The starting design is a 66-residue helical minibinder, modelled with its second and third helices against a dinitrogenase iron-molybdenum cofactor biosynthesis domain-containing protein from Desulfobulbaceae. All structures and binding outcomes here are computed, not measured.

Target: MASIENMMKVKVSVRAGSGEDKYDLVSQPLLFEFIFGAGSEGLCTFESRLFNKKVGESVVFSVSAGELHETFGHLRGDLFTSLGLTQKQCPLFFEFRVEEIAAADNRELVQSIARAVASGGCGGGCDCGCG

Starting binder: SPAEREVERIAEELREKLKEKGKEHLIEEAMSMASSYKGAAKEAKDNPKENRQVMEGFKEKVKRYL

Structure prediction before any mutation:
Amino acid sequence: MASIENMMKVKVSVRAGSGEDKYDLVSQPLLFEFIFGAGSEGLCTFESRLFNKKVGESVVFSVSAGELHETFGHLRGDLFTSLGLTQKQCPLFFEFRVEEIAAADNRELVQSIARAVASGGCGGGCDCGCG
Amino acid sequence: SPAEREVERIAEELREKLKEKGKEHLIEEAMSMASSYKGAAKEAKDNPKENRQVMEGFKEKVKRYL
């Protein structure tokens, strides 16, 4: 069975909540798809915990507001938008389950790299002063 | 394409630098990463903005290994 490696397409199902074992913010699992390891900053904590996992395996952890960039890196924006979450809801408790691991084609790689670079280039990650 | 050749050139430099720094255990992973960016560079060859983003992303990844 394949395991998660760099530059593979990974689909996870996500539950999220305001406390341990309390998935009240994202109670029905939502799917999130991304290209593993596409960020230029190396693996974020989320990716590091998923590294080498196989379909059906899960990771569970909490994240404070101050840990968001380290934990999710360039994926934070897309993830939070997909889940309808904001940093004001931290500390957040997540469950991620690996649903699919697949090869990414070159178009998907280009799009993911472009998104990661644009995210890193958006005011150096500090966008709060932009109107 | 010129972008693919540049990825290859940088990848060979990275391989040599990893050897020099005693990071030979990272070479396989680094070359696999470079292969993925080469594919992306090929796909992006006709879109200048995408090409710049792919090359920028690749060079940043290379820095992380060194």

The binder's Glu43, Ala44, Glu50 and Val54 gather around Val110 on a target helix, and both glutamates form salt bridges with target Arg107. Binder Ser36 and Tyr37 rest on target Met7, while binder Glu60, Lys61 and Arg64 meet a glycine-rich target loop. Every substitution below is in the binder.

Does G39I/E43P help or hurt? Gly39 grazes target Asn106, and Glu43 touches target Asn106, Arg107 and Val110. It is predicted to hurt badly, leaving no reliable pose. Proline removes a charge and may distort the helix, though isoleucine could share the blame.

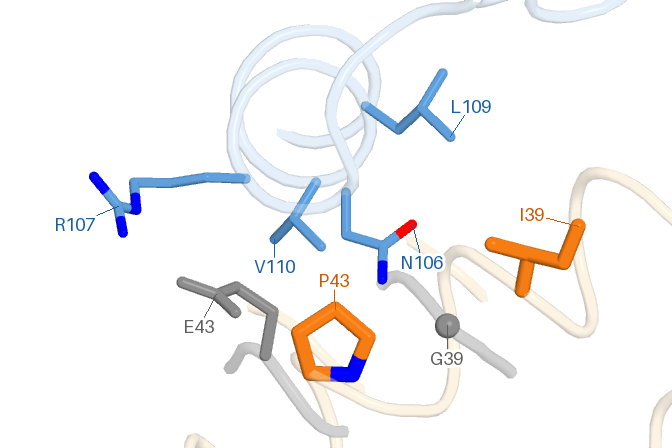
G39I/E43P beside target Asn106, Arg107 and Val110, with old side chains gray, new ones orange and target residues blue. Throughout, dashed lines are the polar contacts of just the one model drawn; the text counts only contacts that most of the models share.

Would E43Y/E60Q, replacing that same glutamate and another resting on target Ser40, bind less well than the start? Yes, the prediction is weaker. Tyr43 keeps the packing without the salt bridge, a loss that may outweigh Gln60's new hydrogen bond to target Ser40.

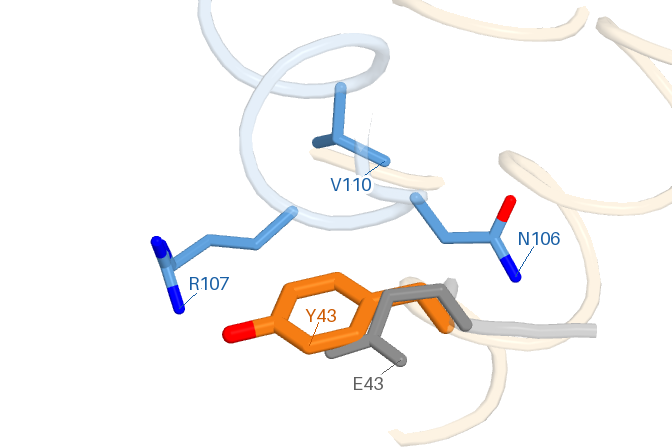
E43Y beside target Asn106, Arg107 and Val110.

Does V54I/E60K, at the contacts with target Val110 and Ser40, outperform the start? Yes, in the model, and it becomes the running best. Both positions keep their partners, and binder Ala40 now touches target Val110. Lysine may suit the nearby acidic target Glu41, although no salt bridge appears.

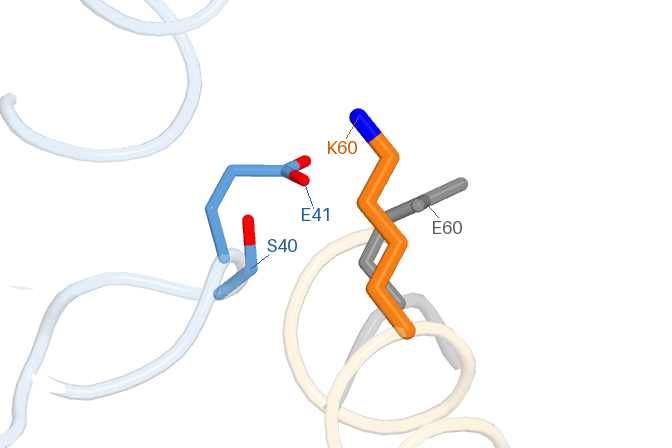
E60K beside target Ser40 and Glu41.

Tyr37 lies against target Met7 and Ile113, and Ala40 against target Val110. Does Y37S/A40M make the binder less sticky? Yes, far less by prediction, with no dependable placement. Losing the ring, crowding the interface with methionine, or both could be responsible.

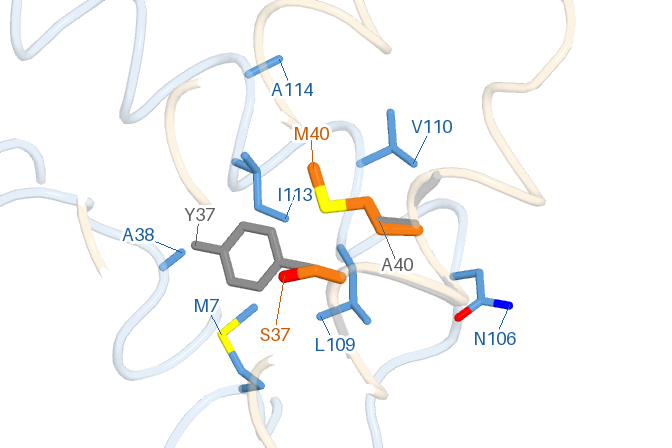
Y37S/A40M overlaid on the earlier pose, near target Met7, Val110 and Ile113.

Is binding stronger or weaker when I54V restores valine against target Val110? Neither: it computes as about equal, so Ile54 stays. Valine makes the same contact, suggesting that Lys60 supplied the earlier gain.

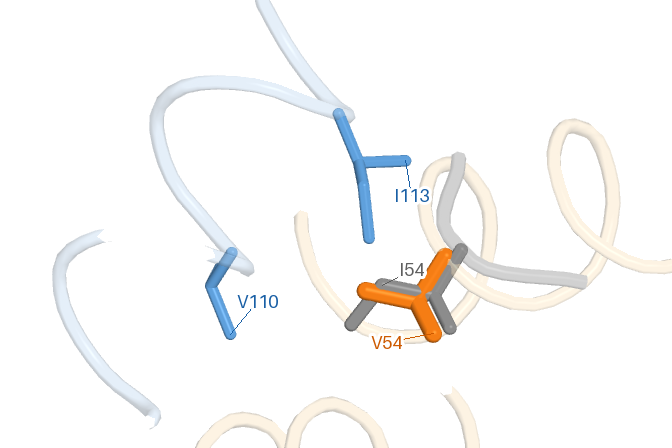
I54V beside target Val110 and Ile113.

Lys61 hydrogen-bonds to the backbone of target Gly37 and Gly39, and Arg64 to that of target Glu41. Does K61A/R64Q help or hurt? It hurts predicted binding. Ala61 only brushes target Ser40, and Gln64 touches target Glu41 without the bond. The loop's exposed backbone probably favors long hydrogen-bond donors.

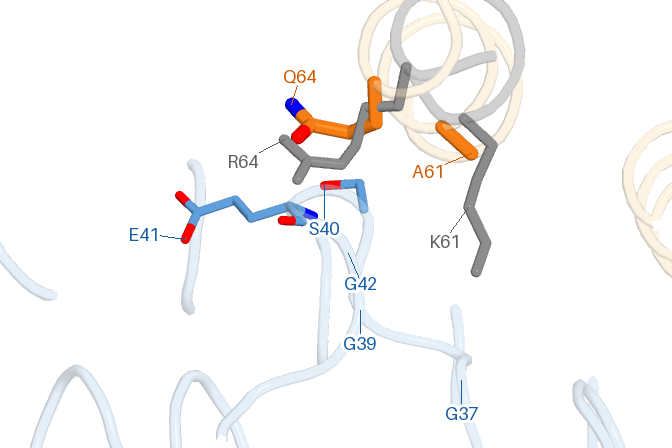
K61A/R64Q beside target Gly37, Gly39, Ser40 and Glu41.

Would S36F, replacing a small polar residue on target Met7, bind less well than the running best? No, it is expected to bind better, and it carries forward. Phe36 reaches both target Met7 and Leu109, plausibly covering greasy surface that serine leaves open.

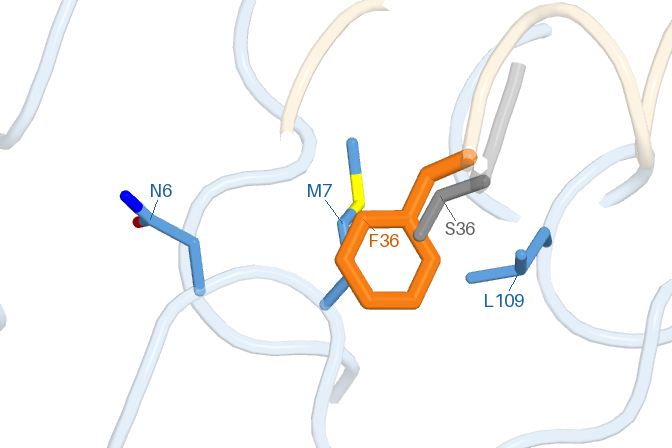
S36F beside target Met7 and Leu109.

Does Y37F, removing the hydroxyl from the ring on target Met7 and Ile113, outperform the running best? No, it underperforms in the model. Phe37 retains target Ile113 but loses Met7, so the hydroxyl may extend the ring's reach or help position it.

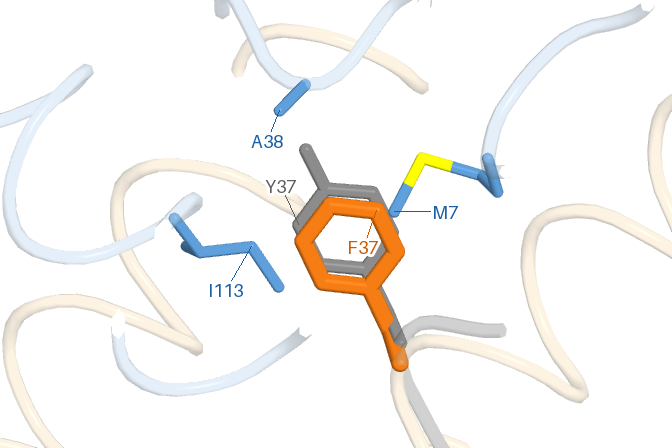
Y37F beside target Met7, Ala38 and Ile113.

Ala44 sets its methyl group against target Val110. Is A44Q less sticky? Yes, predicted binding falls sharply, and the pose becomes uncertain. A longer, polar side chain probably fits poorly against this nonpolar spot.

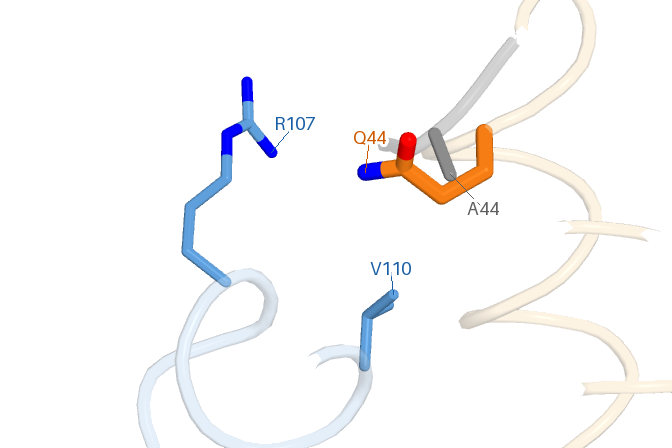
A44Q beside target Arg107 and Val110.

Phe36 covers target Met7 and Leu109, while Lys61 bonds to the target loop. Is F36L/K61F stronger or weaker? Much weaker, as modelled. Leu36 keeps both partners, and binder Met33 gains target Asn6 and Met7. But Phe61 cannot donate lysine's hydrogen bonds, and Arg64 loses its own, so a loosened loop is a likely contributor.

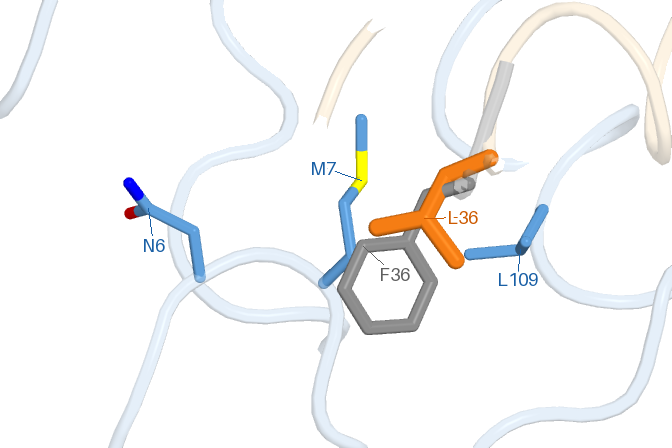
F36L beside target Asn6, Met7 and Leu109.

Does F36L/E43D help or hurt, trimming both the ring on target Met7 and Leu109 and the acid paired with target Arg107? It hurts greatly in the prediction, which finds no convincing pose. Aspartate keeps the charge but may lack the reach, though this step cannot separate its effect from leucine's.

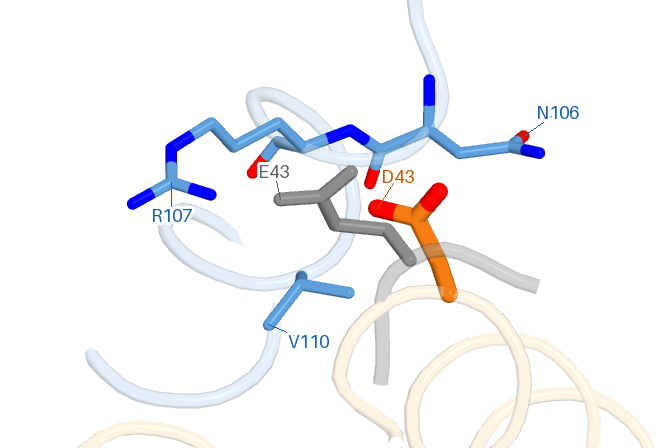
E43D beside target Asn106, Arg107 and Val110.

In the running best, binder Gly39 makes a backbone hydrogen bond to target Asn106. Would G39L bind less well? No, about as well by computation, and glycine stays. Leu39 skims target Asn106 and Leu109 while Phe36 loses the latter, perhaps an even trade.

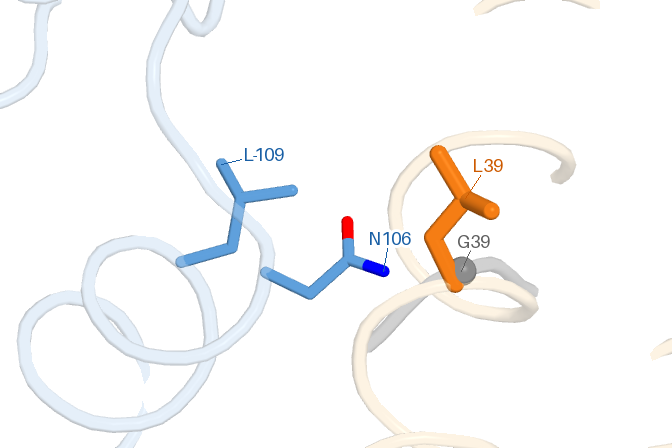
G39L beside target Asn106 and Leu109.

Ala3, in the binder's first helix, has no lasting target contact, and Ile54 touches target Val110. Does A3S/I54V outperform the running best? Yes, it is predicted to, and both substitutions are kept. Ser3 finds no steady partner and Val54 still touches target Val110, so the contacts do not explain the gain. I54V alone was neutral before Phe36 arrived.

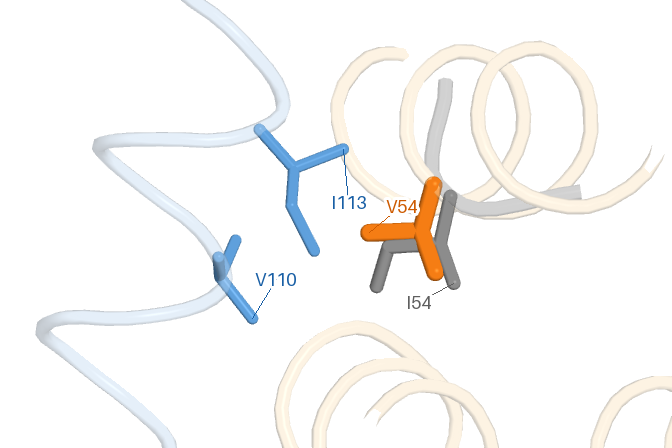
I54V beside target Val110 and Ile113.

Tyr37 spans target Met7 and Ile113, and Gly57 lightly touches target Ser40 and Val117. Is Y37W/G57S less sticky? Yes, according to the model. Trp37 keeps both partners and Ser57 makes only glancing contacts. Binder Val54 gains target Ile113 while binder Glu56 loses target Val117, hinting that added bulk shifts the fit.

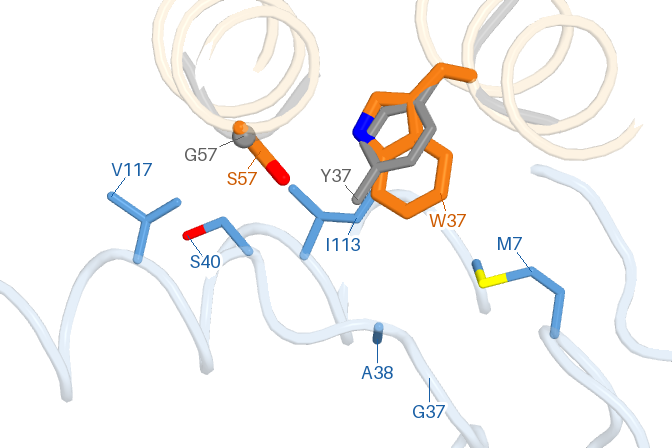
Y37W/G57S beside target Met7, Ser40, Ile113 and Val117.

Is Y37W/E43A stronger or weaker, changing that same tyrosine and the glutamate bridging to target Arg107? Far weaker in prediction, with no trustworthy pose. Alanine gives up both charge and reach, which may compound a poor fit by tryptophan.

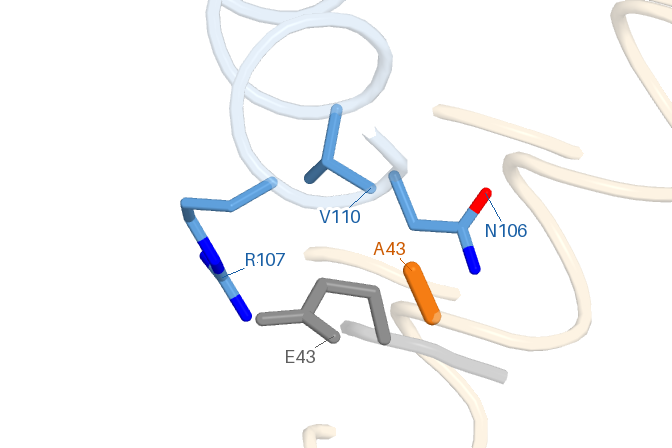
E43A beside target Asn106, Arg107 and Val110.

Asn51 has no regular target partner, while Gln53 lies on target Ala114 and Val117. Does N51E/Q53A help or hurt? Neither, as computed, so it is not kept. Glu51 stays unengaged and Ala53 retains only target Ala114, suggesting that glutamine's extra reach matters little.

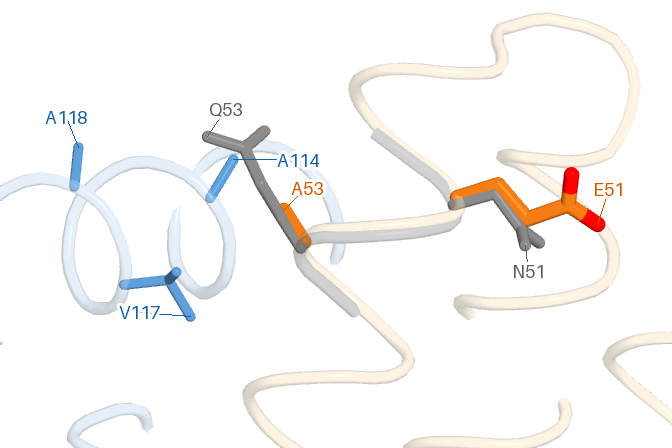
N51E/Q53A with target Ala114, Val117 and Ala118.

Lys60 rests on target Ser40, and Lys61 bonds to target Gly37 and Gly39. Would K60E/K61Q bind less well? Yes, weaker binding is expected. Glu60 still touches target Ser40, but Gln61 bonds only to target Gly39. Both the lost bond and the more negative charge near target Glu41 may count.

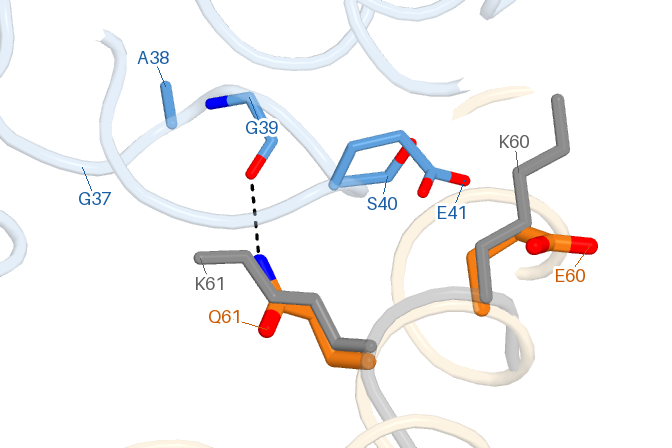
K60E/K61Q beside target Gly37, Gly39, Ser40 and Glu41.

Does F36I, replacing the ring on target Met7 and Leu109, outperform the running best? No, its modelled binding is worse. Ile36 keeps both partners, but binder Gly39 loses its backbone bond to target Asn106. The branched side chain may seat the helix differently.

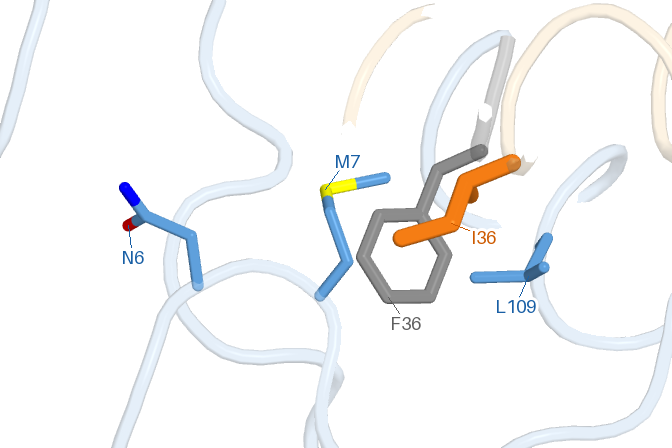
F36I beside target Asn6, Met7 and Leu109.

The best design overall carries A3S/S36F/E60K, with position 54 back at valine. It is predicted to bind far better than the start, with a confidently modelled interface.

Final binder: SPSEREVERIAEELREKLKEKGKEHLIEEAMSMASFYKGAAKEAKDNPKENRQVMEGFKKKVKRYL

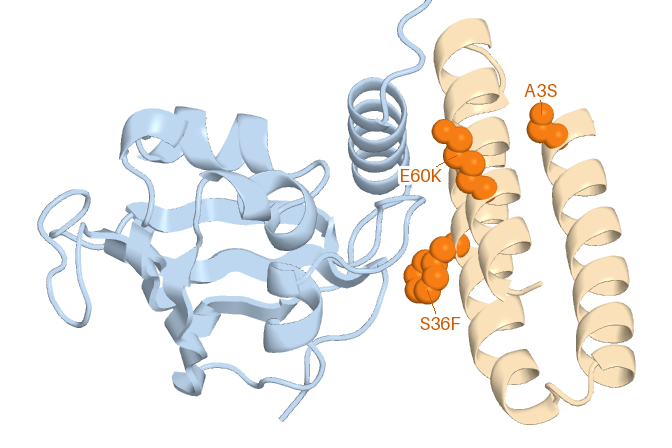
The final complex, with the target pale blue, the binder pale orange and side chains that differ from the start as orange spheres.

The predictions favor a binder that holds three neighboring patches. Over target Met7, Leu109 and Ile113, they prefer phenylalanine at binder position 36 and tyrosine at 37. Around target Val110 and Arg107, they favor a small Ala44, valine or isoleucine at 54, and a salt-bridging Glu43, joined by the untested Glu50. Along the target loop, they favor long, positive side chains: Lys60 against target Ser40, with Lys61 and Arg64 donating hydrogen bonds to the backbone.

The clearest things to avoid, each tested alone, are glutamine at 44, isoleucine at 36 and phenylalanine at 37. Every variant replacing Glu43 or Lys61 also has weaker predicted binding, though always alongside another substitution, so both are best left in place.